# Nanobody replacements at a helical surface of XerC

The nanobody covers a mostly helical surface of the recombinase XerC from Betaproteobacteria, where exposed leucines and isoleucines lie among charged side chains beside a short loop.

Target sequence: MENHMLRYLTPEERKRLFKAAGQSNDIYARRDSAIIRGLYFSAERVGEFALMTVGDAEAALADKYHFIPKENRKGGKRDHSVYVTLGLSKALRDLLEIRILITGEEKPAKTAPLLVSRQSTDRPMTVRSIELRLKKWAIAAGLTDKFSPHWLRHTRAIDIMRRSKAADPRGVVKAALGHNSIASTGVYTGVLREDVENTLDDLDRHQGNRITRAELRRRFDRRHNDD

Starting nanobody: QVQLVESGGGLVQAGGSLRLSCTASGRIFEDLYFAWFRQAPGKERDRVSAIGRDGSITWYHDSVKGRFTISRDNAKNTVYLQMNSLKPEDTAVYYCAALQLDYYKGTLRARYWGQGTQVTVSS

Modelled complex:
Amino acid sequence: MENHMLRYLTPEERKRLFKAAGQSNDIYARRDSAIIRGLYFSAERVGEFALMTVGDAEAALADKYHFIPKENRKGGKRDHSVYVTLGLSKALRDLLEIRILITGEEKPAKTAPLLVSRQSTDRPMTVRSIELRLKKWAIAAGLTDKFSPHWLRHTRAIDIMRRSKAADPRGVVKAALGHNSIASTGVYTGVLREDVENTLDDLDRHQGNRITRAELRRRFDRRHNDD
Amino acid sequence: QVQLVESGGGLVQAGGSLRLSCTASGRIFEDLYFAWFRQAPGKERDRVSAIGRDGSITWYHDSVKGRFTISRDNAKNTVYLQMNSLKPEDTAVYYCAALQLDYYKGTLRARYWGQGTQVTVSS
Repeated sequence: MENHMLRYLTPEERKRLFKAAGQSNDIYARRDSAIIRGLYFSAERVGEFALMTVGDAEAALADKYHFIPKENRKGGKRDHSVYVTLGLSKALRDLLEIRILITGEEKPAKTAPLLVSRQSTDRPMTVRSIELRLKKWAIAAGLTDKFSPHWLRHTRAIDIMRRSKAADPRGVVKAALGHNSIASTGVYTGVLREDVENTLDDLDRHQGNRITRAELRRRFDRRHNDD
Repeated sequence: QVQLVESGGGLVQAGGSLRLSCTASGRIFEDLYFAWFRQAPGKERDRVSAIGRDGSITWYHDSVKGRFTISRDNAKNTVYLQMNSLKPEDTAVYYCAALQLDYYKGTLRARYWGQGTQVTVSS
């Protein structure tokens, strides 16, 4: 009979994981640290995060939302917009800086991958490579070898549940993670969206102006169609 | 505009050490990324090392990793390249480069070069 453990990190375990890669001066360790932080703060699936281009990261910083088209999502039912908090903003800026230092490319194409392969900088890191590297850091932080990037997404959801001031924190979690909840058809109204934005900002101390979901979609299409 | 002045080059025997310096003027130093390049006679200019704005993120070409250390002192507007365990193949003119980026877009605004300093490593 197998014990089932919760697939999340305590605040102390999360701090250890962030510190493990972040204390090194090795540029690839610093990239791994920024990926870990980016996955936690965005609550994105690793496959969604790995598809991010330079243009997507730049737009996310400018627009305060990382737009993920339904075509890039598991299940593919609707677009998802990830609110860029201060924590996510710093992770994205670090990844852009690290990319320049690794590649020497000062003006990359906006379609170029944000996360580049060490072997060839014109190819993206694979999801498998990200998983293996993050597991190495988890083991170094004294965590179980069963760690996977999904633990960061689950940890973010739990942290939202614990700290949200909204009347229904589950609605905030579903909006932040991009769940396809039928019960939530009216839940993602402007009122609920404001609760999500305020809760995430309160967790990560952020400021910004609101942009519509339709405009985020239009900006994504222009970036990838006008190339 | 940014002006860069390298110093610290010279002649050294294999196994020896040199410390290169690059002093920047004309802009806020902490907004700049820095890199060291080198060019041997008849060769292309190759990137040797790079350092981010706050000095906490560094990159090294594999041929120098473990032997060279890049650092920066924002109070002195200076970037350093400590070169240890020097080899004859490290002989080159070493150039400091500064990059001014639009941090929010990750695009280059400007690149600046120093005049270079000769490093010669004898057998």

Both chains are numbered sequentially, without an antibody numbering scheme. The structures are models, so every effect on binding described here is a prediction.

Initially, the nanobody's CDR2 lies against target Ile27, Arg30 and Glu97 through Ile102, while CDR3 reaches target Arg93, Ile100, Glu106 and Lys107. Each variant is made from the current lead and compared with it. All replacements are in the nanobody.

## Leucine 101 to methionine, threonine 107 to arginine

This pair is predicted to be neutral, so the starting design remains the lead. In CDR3, Met101 keeps leucine's contact with target Ile100 and adds Glu97. Arg107 forms a salt bridge with target Glu58, which threonine only grazes. Exposed salt bridges often gain little over hydration, which may apply here.

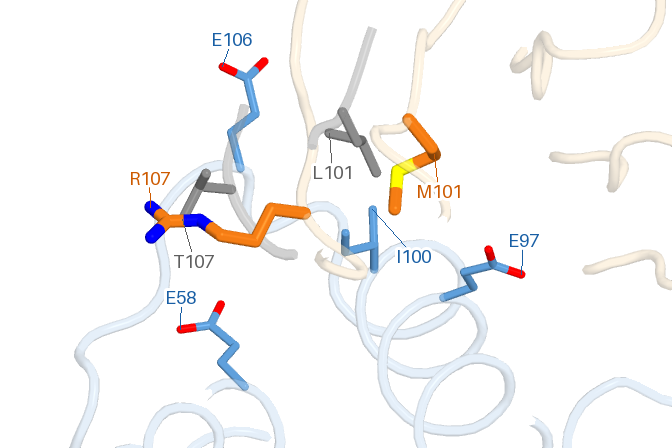
Leucine 101 to methionine and threonine 107 to arginine near target Glu58, Glu97 and Ile100, with old side chains gray, new ones orange and target residues blue. Throughout, dashed lines are the polar contacts of just the one model drawn; a bond that most other predictions lack is treated as absent in the text.

## Tyrosine 33 to leucine, alanine 110 to glutamate

The variant is predicted to be strongly beneficial and becomes the current lead. In CDR1, tyrosine rests on target Glu97, whereas Leu33 also reaches target Leu101, suggesting a better hydrophobic fit. Position 110 in CDR3 has no stable contact before or after. Leucine is the more visible explanation, but the two effects are not separated.

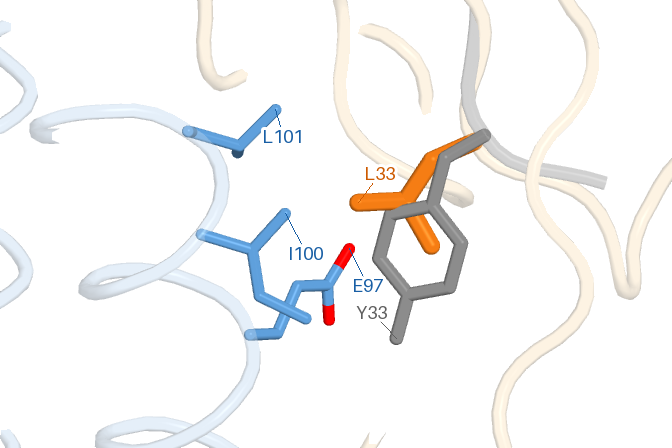
Tyrosine 33 to leucine beside target Glu97, Ile100 and Leu101.

## Tyrosine 103 to phenylalanine, arginine 109 to asparagine

These CDR3 replacements are predicted to be advantageous, and both are carried forward. Tyrosine only brushes target Arg93, while Phe103, lacking the polar hydroxyl, settles against Arg93 and Leu96. Asn109 hydrogen-bonds to the backbone of target Glu106, where arginine has no lasting contact.

The gain may also reflect a repositioned loop. Nanobody Leu99, Tyr104 and Gly106 gain contacts with target Ile100, Leu61 and Glu58, respectively, while nanobody Leu101 and Leu108 lose packing.

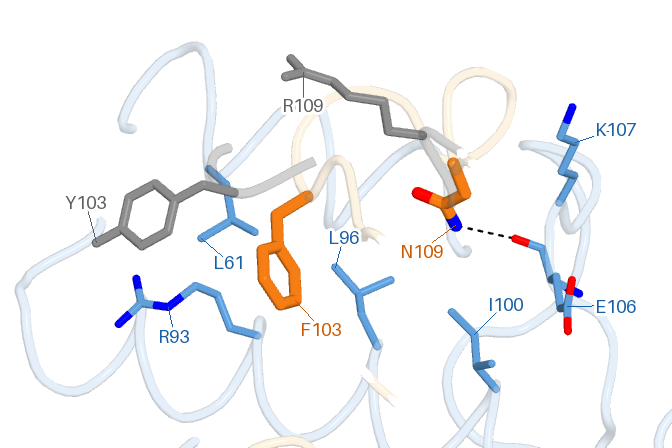
Tyrosine 103 to phenylalanine and arginine 109 to asparagine near target Arg93, Leu96 and Glu106, with the old binder overlaid on the new pose.

## Arginine 53 to threonine, threonine 107 to glutamate

Together these are predicted to be deleterious, and the lead stands. In CDR2, Thr53 trades arginine's salt bridge with target Glu97 for a side-chain hydrogen bond. Glu107 finds no steady partner. Nanobody Asp54 now pairs with target Lys90 but also approaches target Asp94, so repulsion between the acids may contribute.

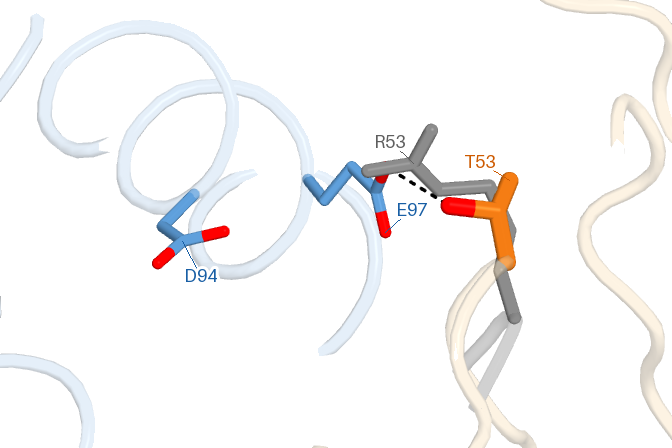
Arginine 53 to threonine beside target Asp94 and Glu97.

## Glycine 106 to leucine, asparagine 109 to phenylalanine

The combination is predicted to be damaging and is dropped. Leu106 packs against target Glu58, but glycine's backbone hydrogen bond to it disappears. Phe109 lies against target Glu106 and Lys107 without asparagine's hydrogen bond. Nonpolar contact with these charged residues appears to be poor compensation for the lost bonds.

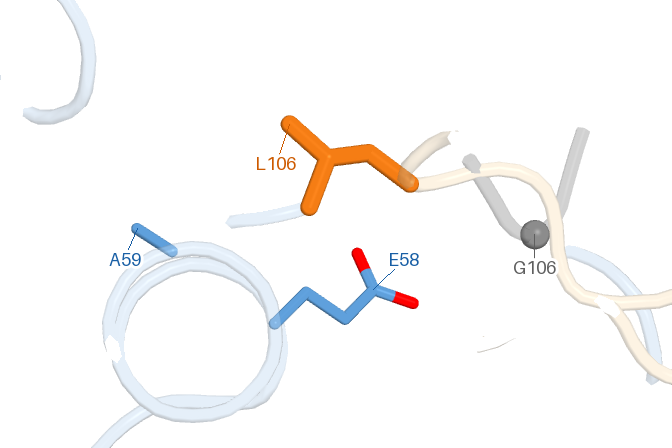
Glycine 106 to leucine near target Glu58 and Ala59, with the old binder overlaid on the new pose.

## Leucine 33 to phenylalanine, threonine 58 to histidine, arginine 111 to lysine

This variant is predicted to be strongly deleterious, leaving the lead unchanged. Phe33 keeps leucine's contacts and adds target Ile100, His58 remains peripheral, and Lys111 preserves the salt bridge with target Glu106. However, nanobody Arg53 and Leu99 lose packing, and Gly106 loses its bond to target Glu58. The larger ring may displace its neighbors, though the cause is not isolated.

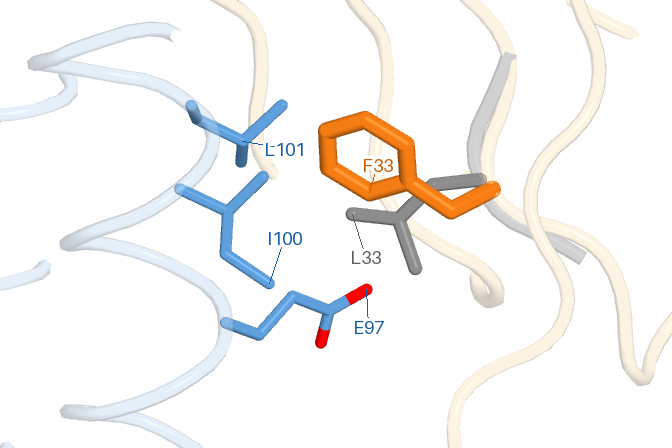
Leucine 33 to phenylalanine beside target Glu97, Ile100 and Leu101.

## Phenylalanine 103 to asparagine, threonine 107 to glutamine

The pair is predicted to be damaging and is not kept. Asn103 gives up the ring's packing against target Arg93 and Leu96, and Gln107 loses only a faint contact with target Lys107. The likelier cost is that a short, polar amide cannot cover the nonpolar patch.

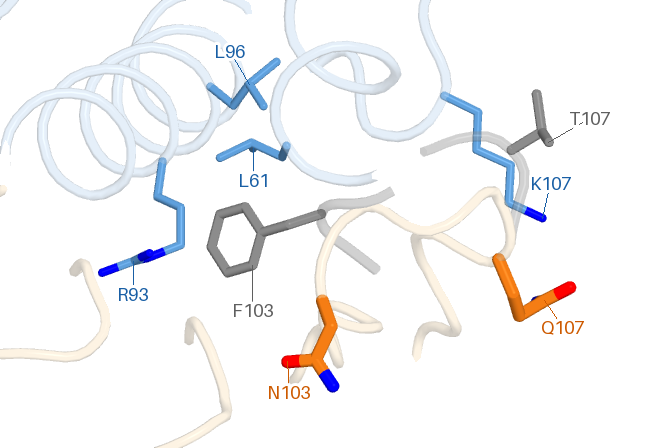
Phenylalanine 103 to asparagine and threonine 107 to glutamine near target Arg93, Leu96 and Lys107.

## Glycine 52 to alanine, arginine 53 to threonine, aspartate 54 to serine

This CDR2 variant is predicted to be beneficial and takes over as the current lead. Ala52 packs against target Glu97, which glycine hardly reaches. Thr53 again exchanges the Glu97 salt bridge for a hydrogen bond, and Ser54 lightly touches target Lys90. Nanobody Ile57, Trp59 and Phe103 extend their packing.

Thr53 also appears in an earlier, unfavorable variant, so context seems to matter. Here Glu107 is absent, and serine removes the acid that could repel target Asp94.

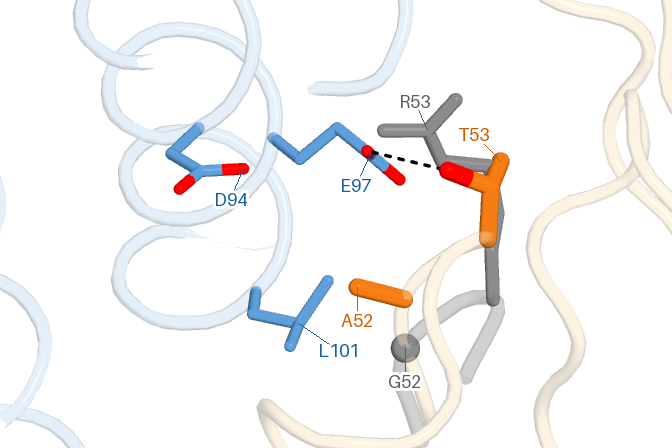
Glycine 52 to alanine and arginine 53 to threonine near target Asp94, Glu97 and Leu101.

## Alanine 52 to phenylalanine, serine 54 to glycine, leucine 99 to isoleucine

These replacements are predicted to be severely damaging and are discarded. Phe52 spreads beyond target Glu97 to Asp94, Ile98 and Leu101, but nanobody Ile57 loses Asp94, suggesting crowding. Gly54 makes no steady contact. In CDR3, Ile99 keeps target Glu106 but loses Ile100, another possible cost.

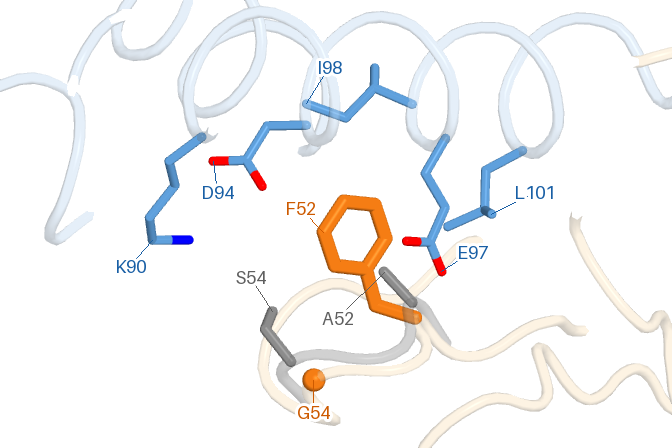
Alanine 52 to phenylalanine and serine 54 to glycine near target Lys90, Asp94, Glu97, Ile98 and Leu101.

## Serine 56 to tryptophan, isoleucine 57 to asparagine, leucine 101 to arginine

The variant is predicted to be deleterious, so the lead holds. Trp56 loses the backbone hydrogen bond to target Arg30. Asn57 bonds to Arg30 and still touches Ile98, but abandons isoleucine's packing on target Ile27, Asp94 and Leu101. Arg101 leaves target Glu97 for a salt bridge with Glu58. The new polar contacts apparently do not repay the losses.

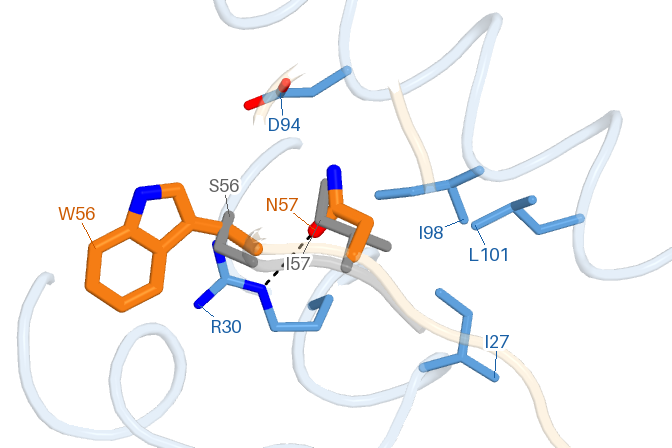
Isoleucine 57 to asparagine and serine 56 to tryptophan near target Ile27, Arg30, Ile98 and Leu101.

## Serine 56 to lysine, tyrosine 104 to lysine, glycine 106 to leucine

This set is predicted to be tolerated, with no clear gain, and is not adopted. Lys56 retains the backbone bond to target Arg30. Lys104 keeps target Ala62 but loses Leu61. Leu106 packs against target Val54, Glu58 and Pro108, this time preserving the backbone bond to Glu58. Gains and losses may cancel.

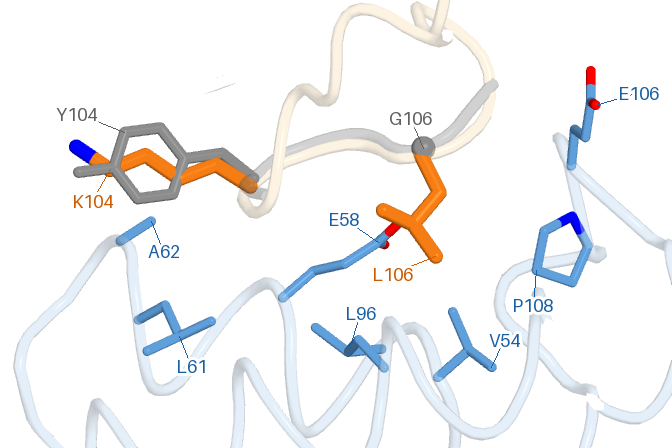
Glycine 106 to leucine and tyrosine 104 to lysine near target Val54, Glu58, Leu61, Ala62 and Pro108.

## Isoleucine 57 to tryptophan, leucine 101 to glutamate, tyrosine 104 to leucine

The combination is predicted to be strongly damaging and is set aside. Its binding position cannot be modeled reliably, so new contacts cannot explain the result. Tryptophan may crowd isoleucine's site, and Glu101 could repel target Glu97, which leucine touches in the lead. Both ideas are speculative.

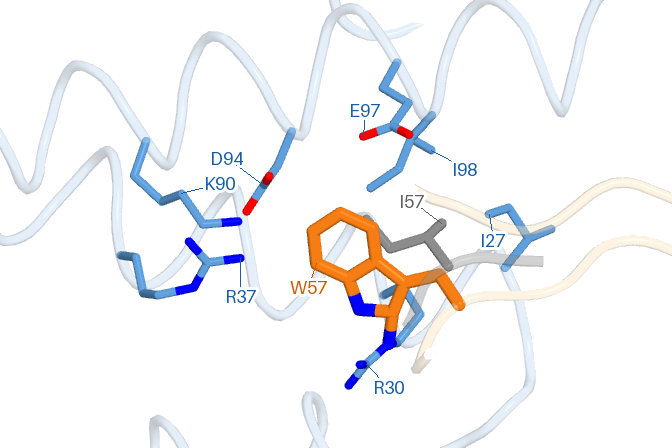
Isoleucine 57 to tryptophan with target Ile27, Arg30, Asp94 and Ile98.

## Isoleucine 57 to leucine, phenylalanine 103 to tyrosine

These conservative replacements are predicted to be highly deleterious, and neither is kept. Leu57, branched differently from isoleucine, loses target Ile27 and Leu101. Tyr103 retains target Leu96 but loses Arg93 and Glu97. Nanobody Trp59, Tyr104 and Gly106 also lose contacts, suggesting that small shape changes unsettle both loops.

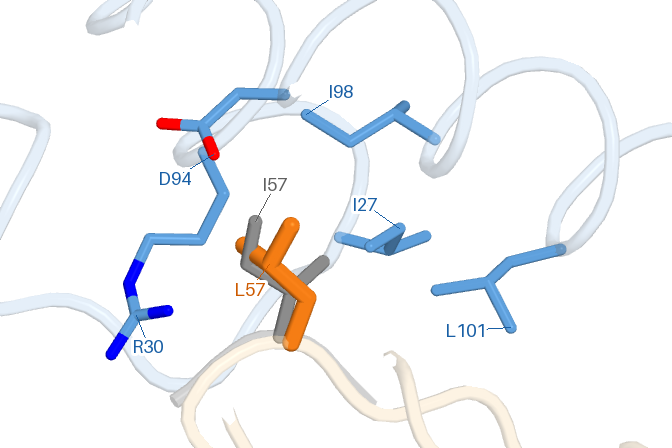
Isoleucine 57 to leucine among target Ile27, Arg30, Asp94, Ile98 and Leu101.

## Serine 54 to asparagine, isoleucine 57 to tryptophan, leucine 101 to valine

This variant is predicted to be severely deleterious and does not replace the lead. Trp57 touches the same target residues as isoleucine, but its neighbors Ser56 and Trp59 lose target Arg30 and Ile27, respectively, perhaps displaced by its bulk. Asn54 has no steady partner, and the shorter Val101 no longer reaches target Glu97.

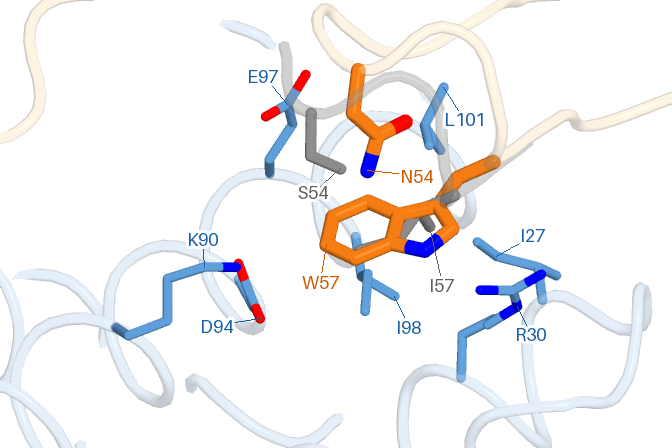
Isoleucine 57 to tryptophan and serine 54 to asparagine near target Ile27, Arg30, Lys90, Ile98 and Leu101.

## What this surface asks of a binder

The best design overall carries Leu33, Ala52, Thr53, Ser54, Phe103, Asn109 and Glu110. It has a confidently modeled interface and is predicted to bind far better than the start.

Final nanobody: QVQLVESGGGLVQAGGSLRLSCTASGRIFEDLLFAWFRQAPGKERDRVSAIATSGSITWYHDSVKGRFTISRDNAKNTVYLQMNSLKPEDTAVYYCAALQLDFYKGTLNERYWGQGTQVTVSS

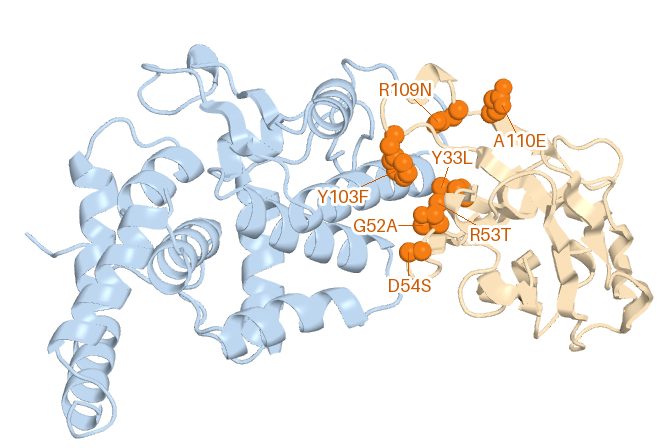
The final complex, with the target pale blue, the nanobody pale orange and side chains that differ from the start as orange spheres.

The predictions favor close-fitting nonpolar side chains around target Ile27, Ile98 and Leu101, supplied by nanobody Leu33, Ile57 and Trp59. Every variant that replaces Ile57 fares worse, although each carries other changes. They also favor nanobody Phe103 against target Arg93 and Leu96, and Leu99 against target Ile100.

Around target Glu97, the favored CDR2 arrangement is small and uncharged: Ala52, Thr53 and Ser54 together. Polar anchors complete the site, with the backbones of nanobody Ser56 and Gly106 bonding to target Arg30 and Glu58, and nanobody Asn109 and Arg111 engaging target Glu106.

The predictions argue against large rings at nanobody positions 33, 52 and 57, polar groups at 103, and trading hydrogen bonds for nonpolar contact. Added salt bridges to target Glu58 bring no evident gain, and extra packing is a poor guide when neighboring residues lose their hold.